Researcher: The target is HNS binding protein: MTFAEELRQIAKESQDKVANDFISIFRKVAIAAAENGKDAVNMAVSEKEYEEGNRAKISEFLRAEKFTSFTWNYDWQESKPMLYVKF

The starting nanobody is: EVQLLESGGGEVQPGGSLRLSCAASGFTFSDFAMSWYRQAPGKQREWVSTINEDGYTYYAESVKGRFTISRDNAKNTLYLQMSSLRAEDTAVYYCAKEPGSGSPIGPEDEDYWGQGTLVTVKP

Modelled complex:
Amino acid sequence: MTFAEELRQIAKESQDKVANDFISIFRKVAIAAAENGKDAVNMAVSEKEYEEGNRAKISEFLRAEKFTSFTWNYDWQESKPMLYVKF
Amino acid sequence: EVQLLESGGGEVQPGGSLRLSCAASGFTFSDFAMSWYRQAPGKQREWVSTINEDGYTYYAESVKGRFTISRDNAKNTLYLQMSSLRAEDTAVYYCAKEPGSGSPIGPEDEDYWGQGTLVTVKP
Repeated sequence: MTFAEELRQIAKESQDKVANDFISIFRKVAIAAAENGKDAVNMAVSEKEYEEGNRAKISEFLRAEKFTSFTWNYDWQESKPMLYVKF
Repeated sequence: EVQLLESGGGEVQPGGSLRLSCAASGFTFSDFAMSWYRQAPGKQREWVSTINEDGYTYYAESVKGRFTISRDNAKNTLYLQMSSLRAEDTAVYYCAKEPGSGSPIGPEDEDYWGQGTLVTVKP
């Protein structure tokens, strides 16, 4: 691996970290909600997670896993972006 | 080497409170999400709560409103404040370091766990 290739790999891993870490948490929240009889989750997301590139990666995961009903929205009372996923 | 040492477990009456602590060493604590899990007798280990490296908190539906996760990055310590305890909260509670990016996805993985602290809520 060349030094330039190494740098590109490091940059890609850093860019993917935010979305992958959120997906890991989403799995935990969704499983716990389903075990408690819920059919949806509504999760706060950070400003980093809400950035276009990271939202796109998370949305791609949700579509690949066959979640066809999800919405990115904003909770103005909490001043936070939110992700709603129905399953 | 990663070490996670839980403490603060004990016996309480229903409606009581306990505060669990987890002392962490062997990694850059502030770089990782940290979680609490629990395992009741005869049941599979279940996720309780996560606090990410930015301080955002997430809770299992069964504990939301009663438990509060927090961290002190200066002391490399994770906390779980438990209130309004119920008999169904009786379990061994485990501190866990969550994996970084690119790690296996799922509620269980090959990450590090503490040895656990027993919480018993009397019937």

Modeller: Every structure and binding outcome here is predicted, and none is measured.

Researcher: Numbering each chain sequentially, what does D54S do in the binder's CDR2, where Asp54 forms a salt bridge with target Lys48?

Modeller: Computed binding stays about level, so the starting design is kept. Ser54 has no lasting target contact, and binder Glu53 also loses its bridge to target Lys17. These bridges probably contribute little, as is common for charge pairs exposed to water.

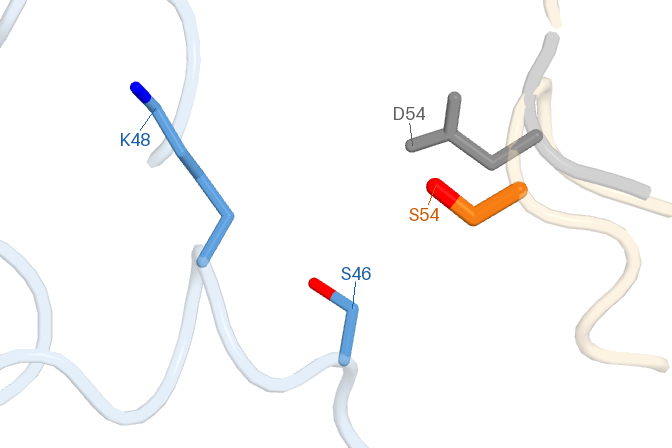
D54S is shown near target Ser46 and Lys48, with the old side chain gray, the new one orange and target residues blue. In every panel, a dashed line is a polar contact in that particular model; some don't hold up in repeat predictions, and the text doesn't count them.

Researcher: What about D31F+Y58V? Binder Asp31 in CDR1 has no regular contact, while Tyr58 in CDR2 rests against target Ile25, Val29 and Met43 and hydrogen-bonds to the Ala44 backbone.

Modeller: This candidate underperforms badly in silico and is dropped. It has no reliable placement on the target, so its contacts cannot be read. Losing the tyrosine is the likelier cause, but the pair alone cannot establish that.

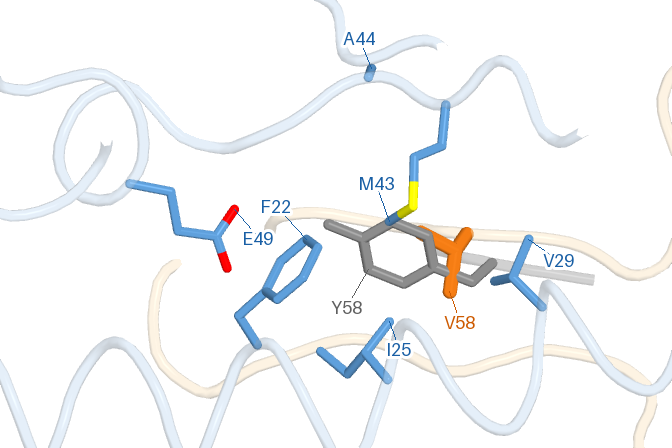
Y58V is shown with target Phe22, Ile25, Val29, Met43, Ala44 and Glu49.

Researcher: Binder Tyr56, also in CDR2, lies against target Ser46. How does Y56E fare?

Modeller: It is about equal by the score and is not kept. Glu56 forms a salt bridge with target Lys80, which may just repay the loss of the ring's packing.

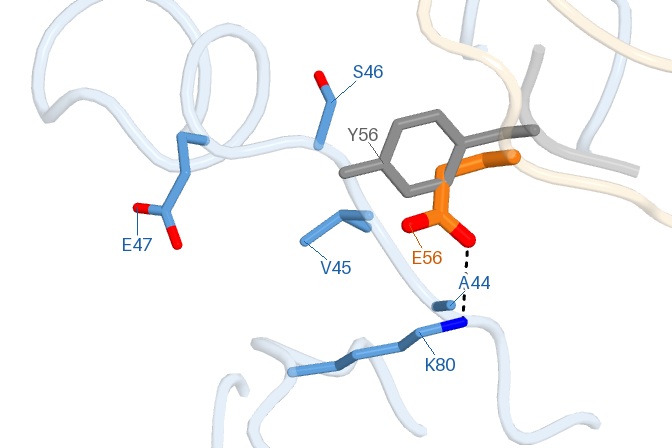
Y56E appears beside target Ala44, Val45, Ser46, Glu47 and Lys80.

Researcher: And Y58V alone, replacing the tyrosine that meets target Ile25, Val29, Met43 and Ala44?

Modeller: Computed binding goes down sharply, so Tyr58 stays. Again the prediction cannot settle on a pose, and this substitution suffices for that without D31F. Valine is hydrophobic, but it is probably too short to cover the patch, and its side chain cannot hydrogen-bond to the target backbone.

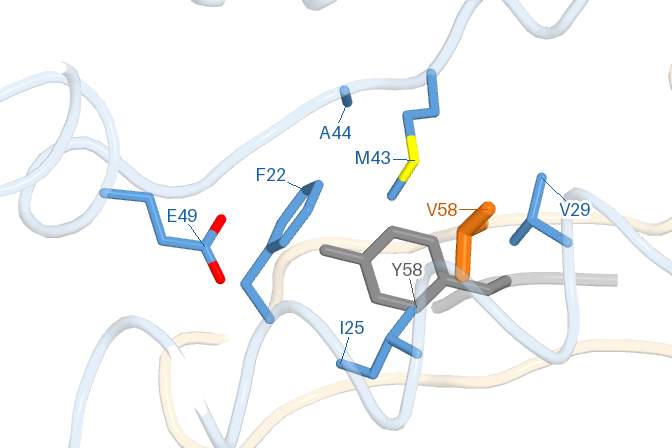
The single substitution Y58V is shown among target residues including Ile25, Val29, Met43 and Ala44.

Researcher: What happens with Y56K, putting lysine where the binder's tyrosine meets target Ser46?

Modeller: The modelled interaction gets weaker, and the starting design remains the best design so far. The pose is too uncertain to assign contacts. Since glutamate here can reach target Lys80, repulsion between the two lysines is a plausible explanation.

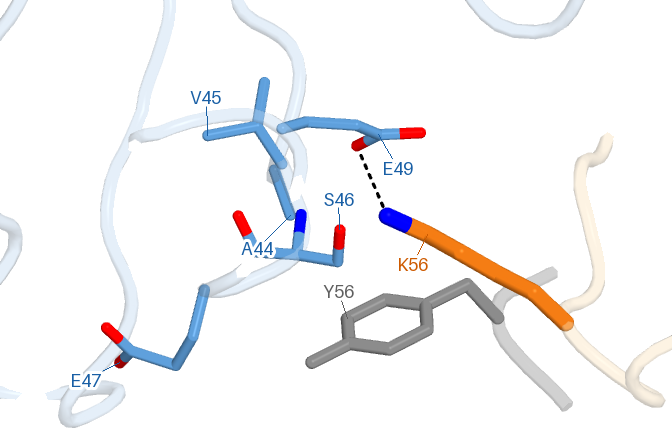
Y56K is drawn with target Ala44, Val45, Ser46, Glu47 and Glu49.

Researcher: And Y56L, at that same contact with target Ser46?

Modeller: It outperforms the starting design in silico and becomes the best design so far. Leu56 nestles against target Ala44, Val45 and Ser46. Elsewhere, binder Glu61 gains contact with target Ala33, and binder Glu53 loses its bridge to target Lys17. A compact, branched hydrophobic side chain seems to fit this stretch more closely than the ring or either charged residue.

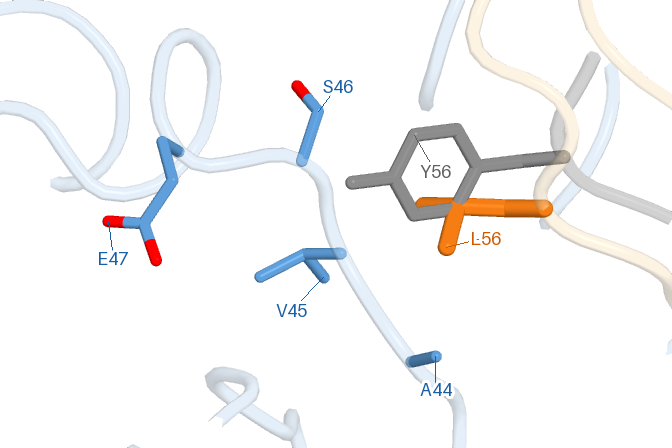
Y56L is shown alongside target Ala44, Val45, Ser46 and Glu47.

Researcher: With Leu56 in place, what does F32Y+S35N do? Neither Phe32 nor Ser35, in the binder's CDR1, touches the target consistently.

Modeller: Computed binding goes up, and both substitutions are carried forward. Tyr32 still makes no lasting contact, Asn35 just grazes target Lys28, and binder Glu98 gains a hydrogen bond to target Ser24. The effect may be indirect, through the positioning of CDR3, and neither substitution can be credited separately.

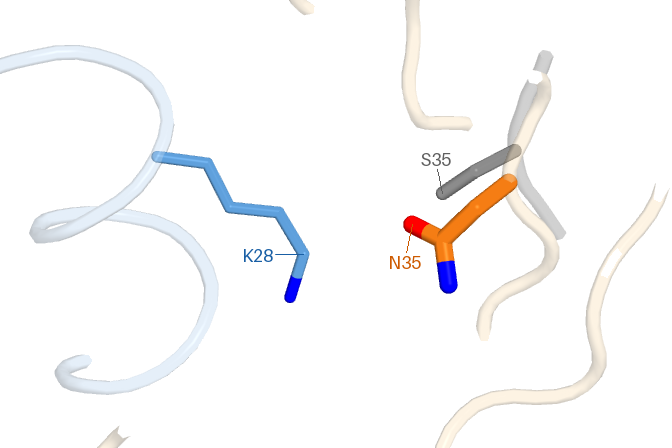
S35N is shown with target Lys28.

Researcher: How about P107D? Pro107 sits in the binder's CDR3 with no regular target partner.

Modeller: The modelled interaction is essentially unchanged, so Pro107 stays. Aspartate finds no partner either, which suggests that this position lies outside the working interface.

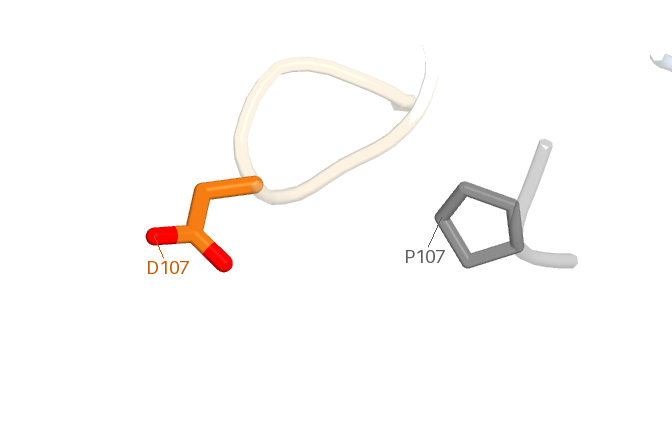
P107D is shown with the old binder laid onto the new pose and no target residue near enough to draw.

Researcher: What does L56D do, given that binder Leu56 lies along target Ala44, Val45 and Ser46?

Modeller: That candidate is far inferior by the score, and leucine is retained. Asp56 only brushes target Ser46, and the binder shifts. Its Tyr58 loses both the contact with target Val29 and the hydrogen bond to Ala44, although its Ser101 gains hydrogen bonds to target Lys17 and Asp21.

Aspartate probably fits poorly because it is both charged and short. It gives up leucine's nonpolar packing without making the bridge to target Lys80 that the longer glutamate makes.

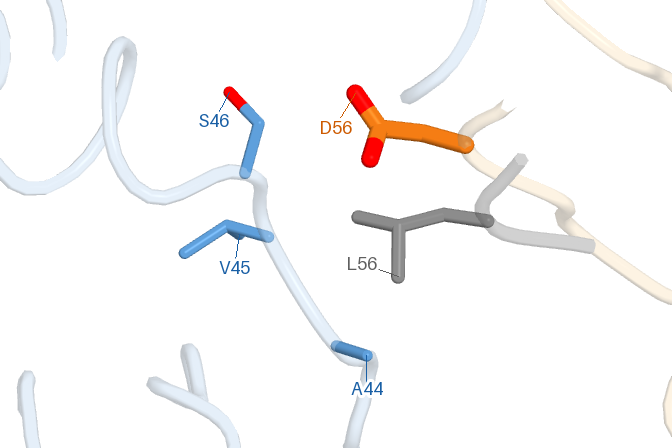
L56D appears with target Ala44, Val45 and Ser46.

Researcher: In the binder's CDR2, Thr50 sits against target Ile25 and Asn52 only skims it. What comes of T50I+N52W?

Modeller: The modelled interaction gets much weaker, and neither substitution is kept. No dependable pose emerges. Tryptophan may crowd the space beside target Ile25, or isoleucine may fit less well than threonine, but this candidate cannot separate those possibilities.

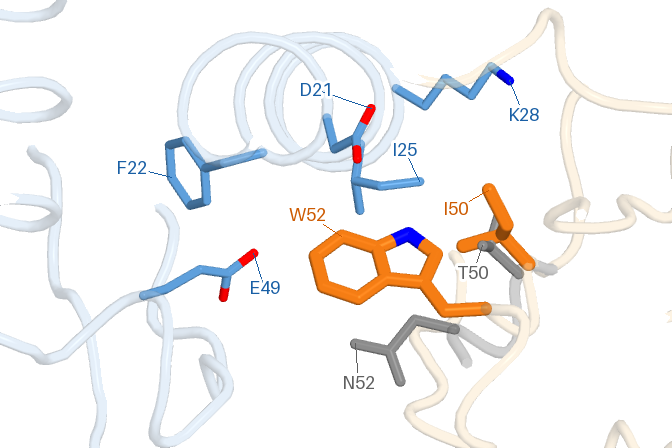
T50I+N52W is shown with target Asp21, Phe22, Ile25, Lys28 and Glu49.

Researcher: What about N35E+E98D? Binder Asn35 grazes target Lys28, while Glu98 in CDR3 forms a salt bridge with that lysine and a hydrogen bond with target Ser24.

Modeller: It underperforms the best design so far in silico and is set aside. Target Lys28 actually gains partners: binder Glu35 lies against it and forms a salt bridge, Asp98 keeps a bridge, and Tyr37 adds a hydrogen bond. However, the shorter Asp98 lacks the bond to target Ser24. That loss, or the cost of crowding acids around one lysine, may outweigh the additions.

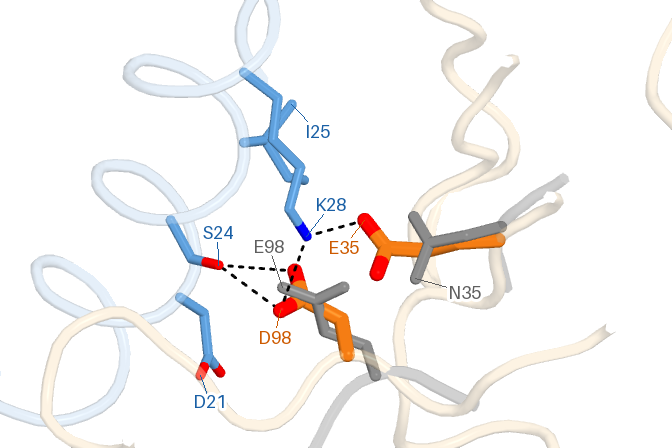
N35E+E98D is drawn with target Asp21, Ser24, Ile25 and Lys28.

Researcher: And I105T+P107D, at two binder CDR3 positions without persistent target contacts?

Modeller: It roughly ties in silico, so the best design so far stands. Neither new residue engages the target. Binder Glu110 loses its salt bridge to target Lys28, which suggests that this bridge is dispensable.

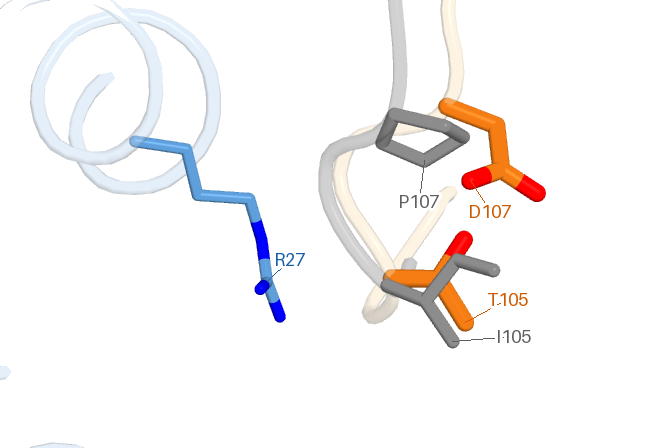
I105T+P107D is shown with target Arg27.

Researcher: Binder Ser101, in CDR3, lightly touches target Asp21. How does S101R compare?

Modeller: Computed binding hardly moves, and serine stays. Arg101 also makes only glancing contact with target Asp21. Placing opposite charges near each other does not guarantee a salt bridge, and none appears here.

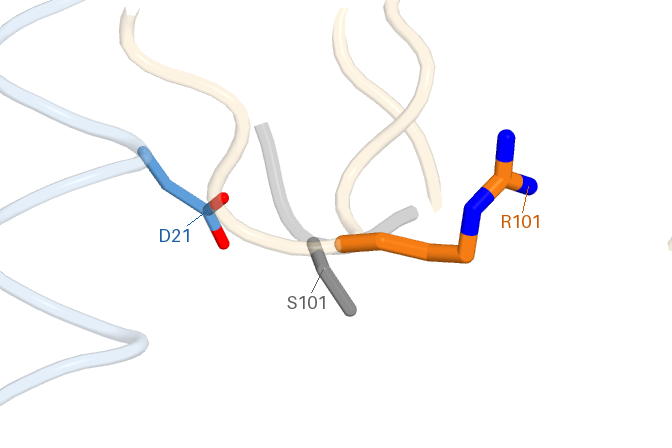
S101R appears with target Asp21.

Researcher: What about T50I+S101M, changing the threonine against target Ile25 and the serine that brushes target Asp21?

Modeller: By the score it is inferior, so both are left behind. Ile50 still meets target Ile25 and Met101 reaches target Lys17, but binder Leu56 loses contact with target Ala44. Isoleucine may disturb how CDR2 sits. Both candidates containing T50I lose ground, which casts suspicion on it, though neither isolates it.

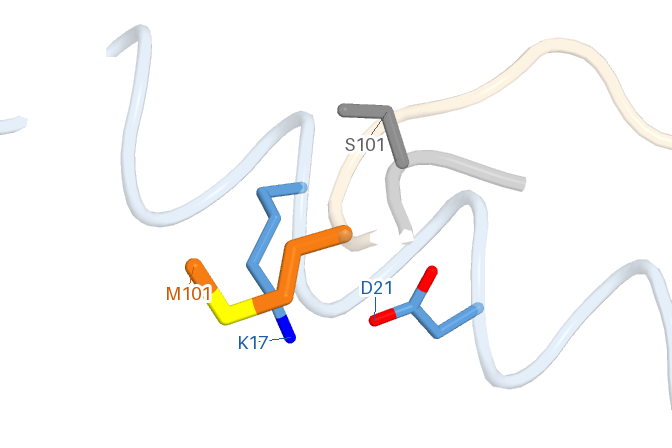
S101M is shown with target Lys17 and Asp21.

Researcher: In the binder's CDR3, Ser103 has no stable contact and Glu110 pairs with target Lys28. What does S103M+E110D do?

Modeller: The modelled interaction holds about steady, and the pair is not adopted. Met103 finds no lasting partner, while Asp110 preserves the salt bridge. Either length of acid appears acceptable at position 110.

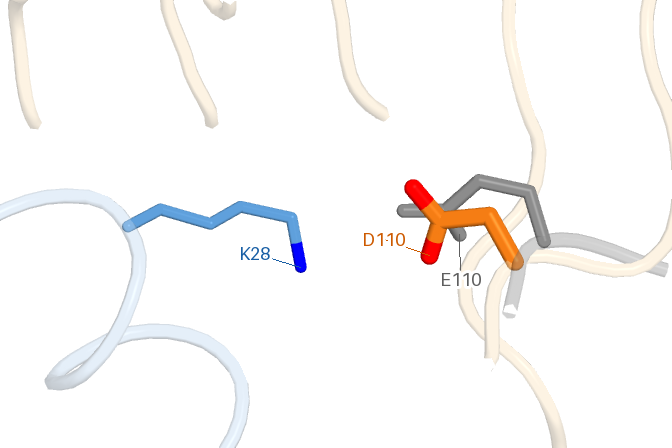
E110D is drawn with target Lys28.

Researcher: And N52K+G100K? Binder Asn52 skims target Ile25, and Gly100 in CDR3 just reaches target Asp21.

Modeller: This candidate is superior by the score, and both substitutions are kept. Lys52 lies against target Ile25 and forms a salt bridge with Glu49, while Lys100 only brushes Asp21. Binder Ser101 gains a backbone hydrogen bond with target Asp21, and binder Glu53 no longer sits close to that like charge.

Lysine plausibly suits position 52 because its flexible hydrocarbon stem can cover the isoleucine while its charged tip reaches the glutamate, something tryptophan cannot offer. Still, the gain belongs to the pair, since neither appears alone.

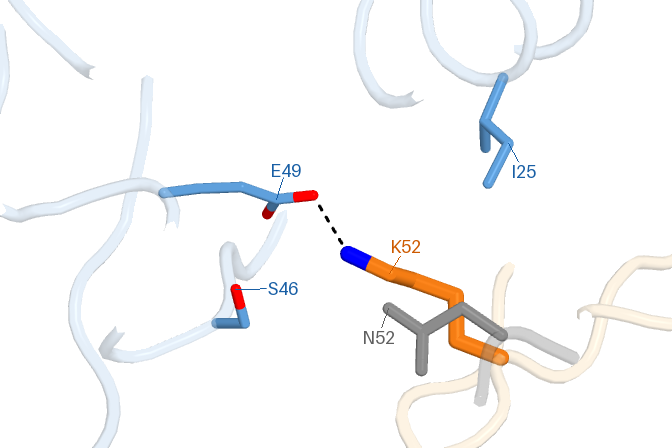
N52K is shown with target Ile25, Ser46 and Glu49.

Researcher: Which design comes out best overall?

Modeller: The one carrying F32Y+S35N+N52K+Y56L+G100K, which far outperforms the start in silico and has a confidently predicted interface. Its sequence is: EVQLLESGGGEVQPGGSLRLSCAASGFTFSDYAMNWYRQAPGKQREWVSTIKEDGLTYYAESVKGRFTISRDNAKNTLYLQMSSLRAEDTAVYYCAKEPKSGSPIGPEDEDYWGQGTLVTVKP

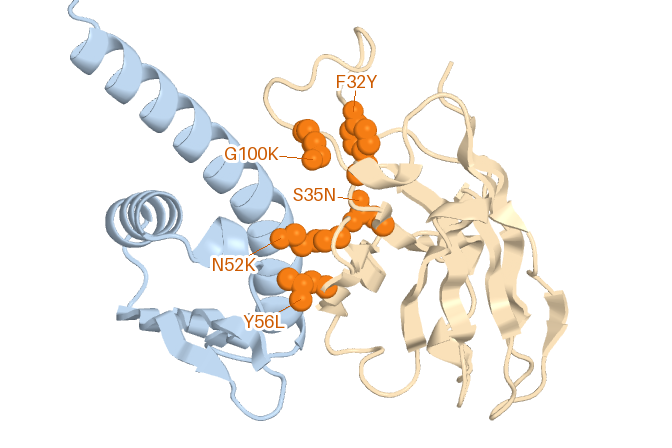
The whole final complex is shown with the target pale blue, the binder pale orange and the side chains that differ from the start as orange spheres.

Researcher: What does this target want from a binder?

Modeller: The predictions favor a hydrophobic center with well-placed polar contacts around it. Binder Tyr58 has the clearest support, with its ring over target Ile25, Val29 and Met43 and a hydrogen bond to the Ala44 backbone. Beside it, leucine is the preferred residue of those tried at 56, meeting target Ala44, Val45, Ser46 and Lys80. In the binder's framework, Trp47 covers target Lys28, Val29 and Ala32, and Glu61 meets target Asn36 and Lys38, though no substitution tests either.

Around that center, the evidence comes from paired substitutions. It favors binder Thr50 against target Ile25, Lys52 spanning target Ile25 and Glu49, and Glu98, long enough to reach both target Ser24 and Lys28. Binder Tyr32, Asn35 and Lys100 accompany predicted gains with little or no direct contact.

The predictions argue against shrinking Tyr58 to valine, putting aspartate or lysine at 56, combining bulkier residues at 50 and 52, or adding an acid at 35 while shortening the one at 98. The substitutions tried at 54, 103, 105, 107 and 110 make little difference. Extra salt bridges alone do not reliably raise computed binding, so the predictions favor preserving the packing at 56 and 58 first.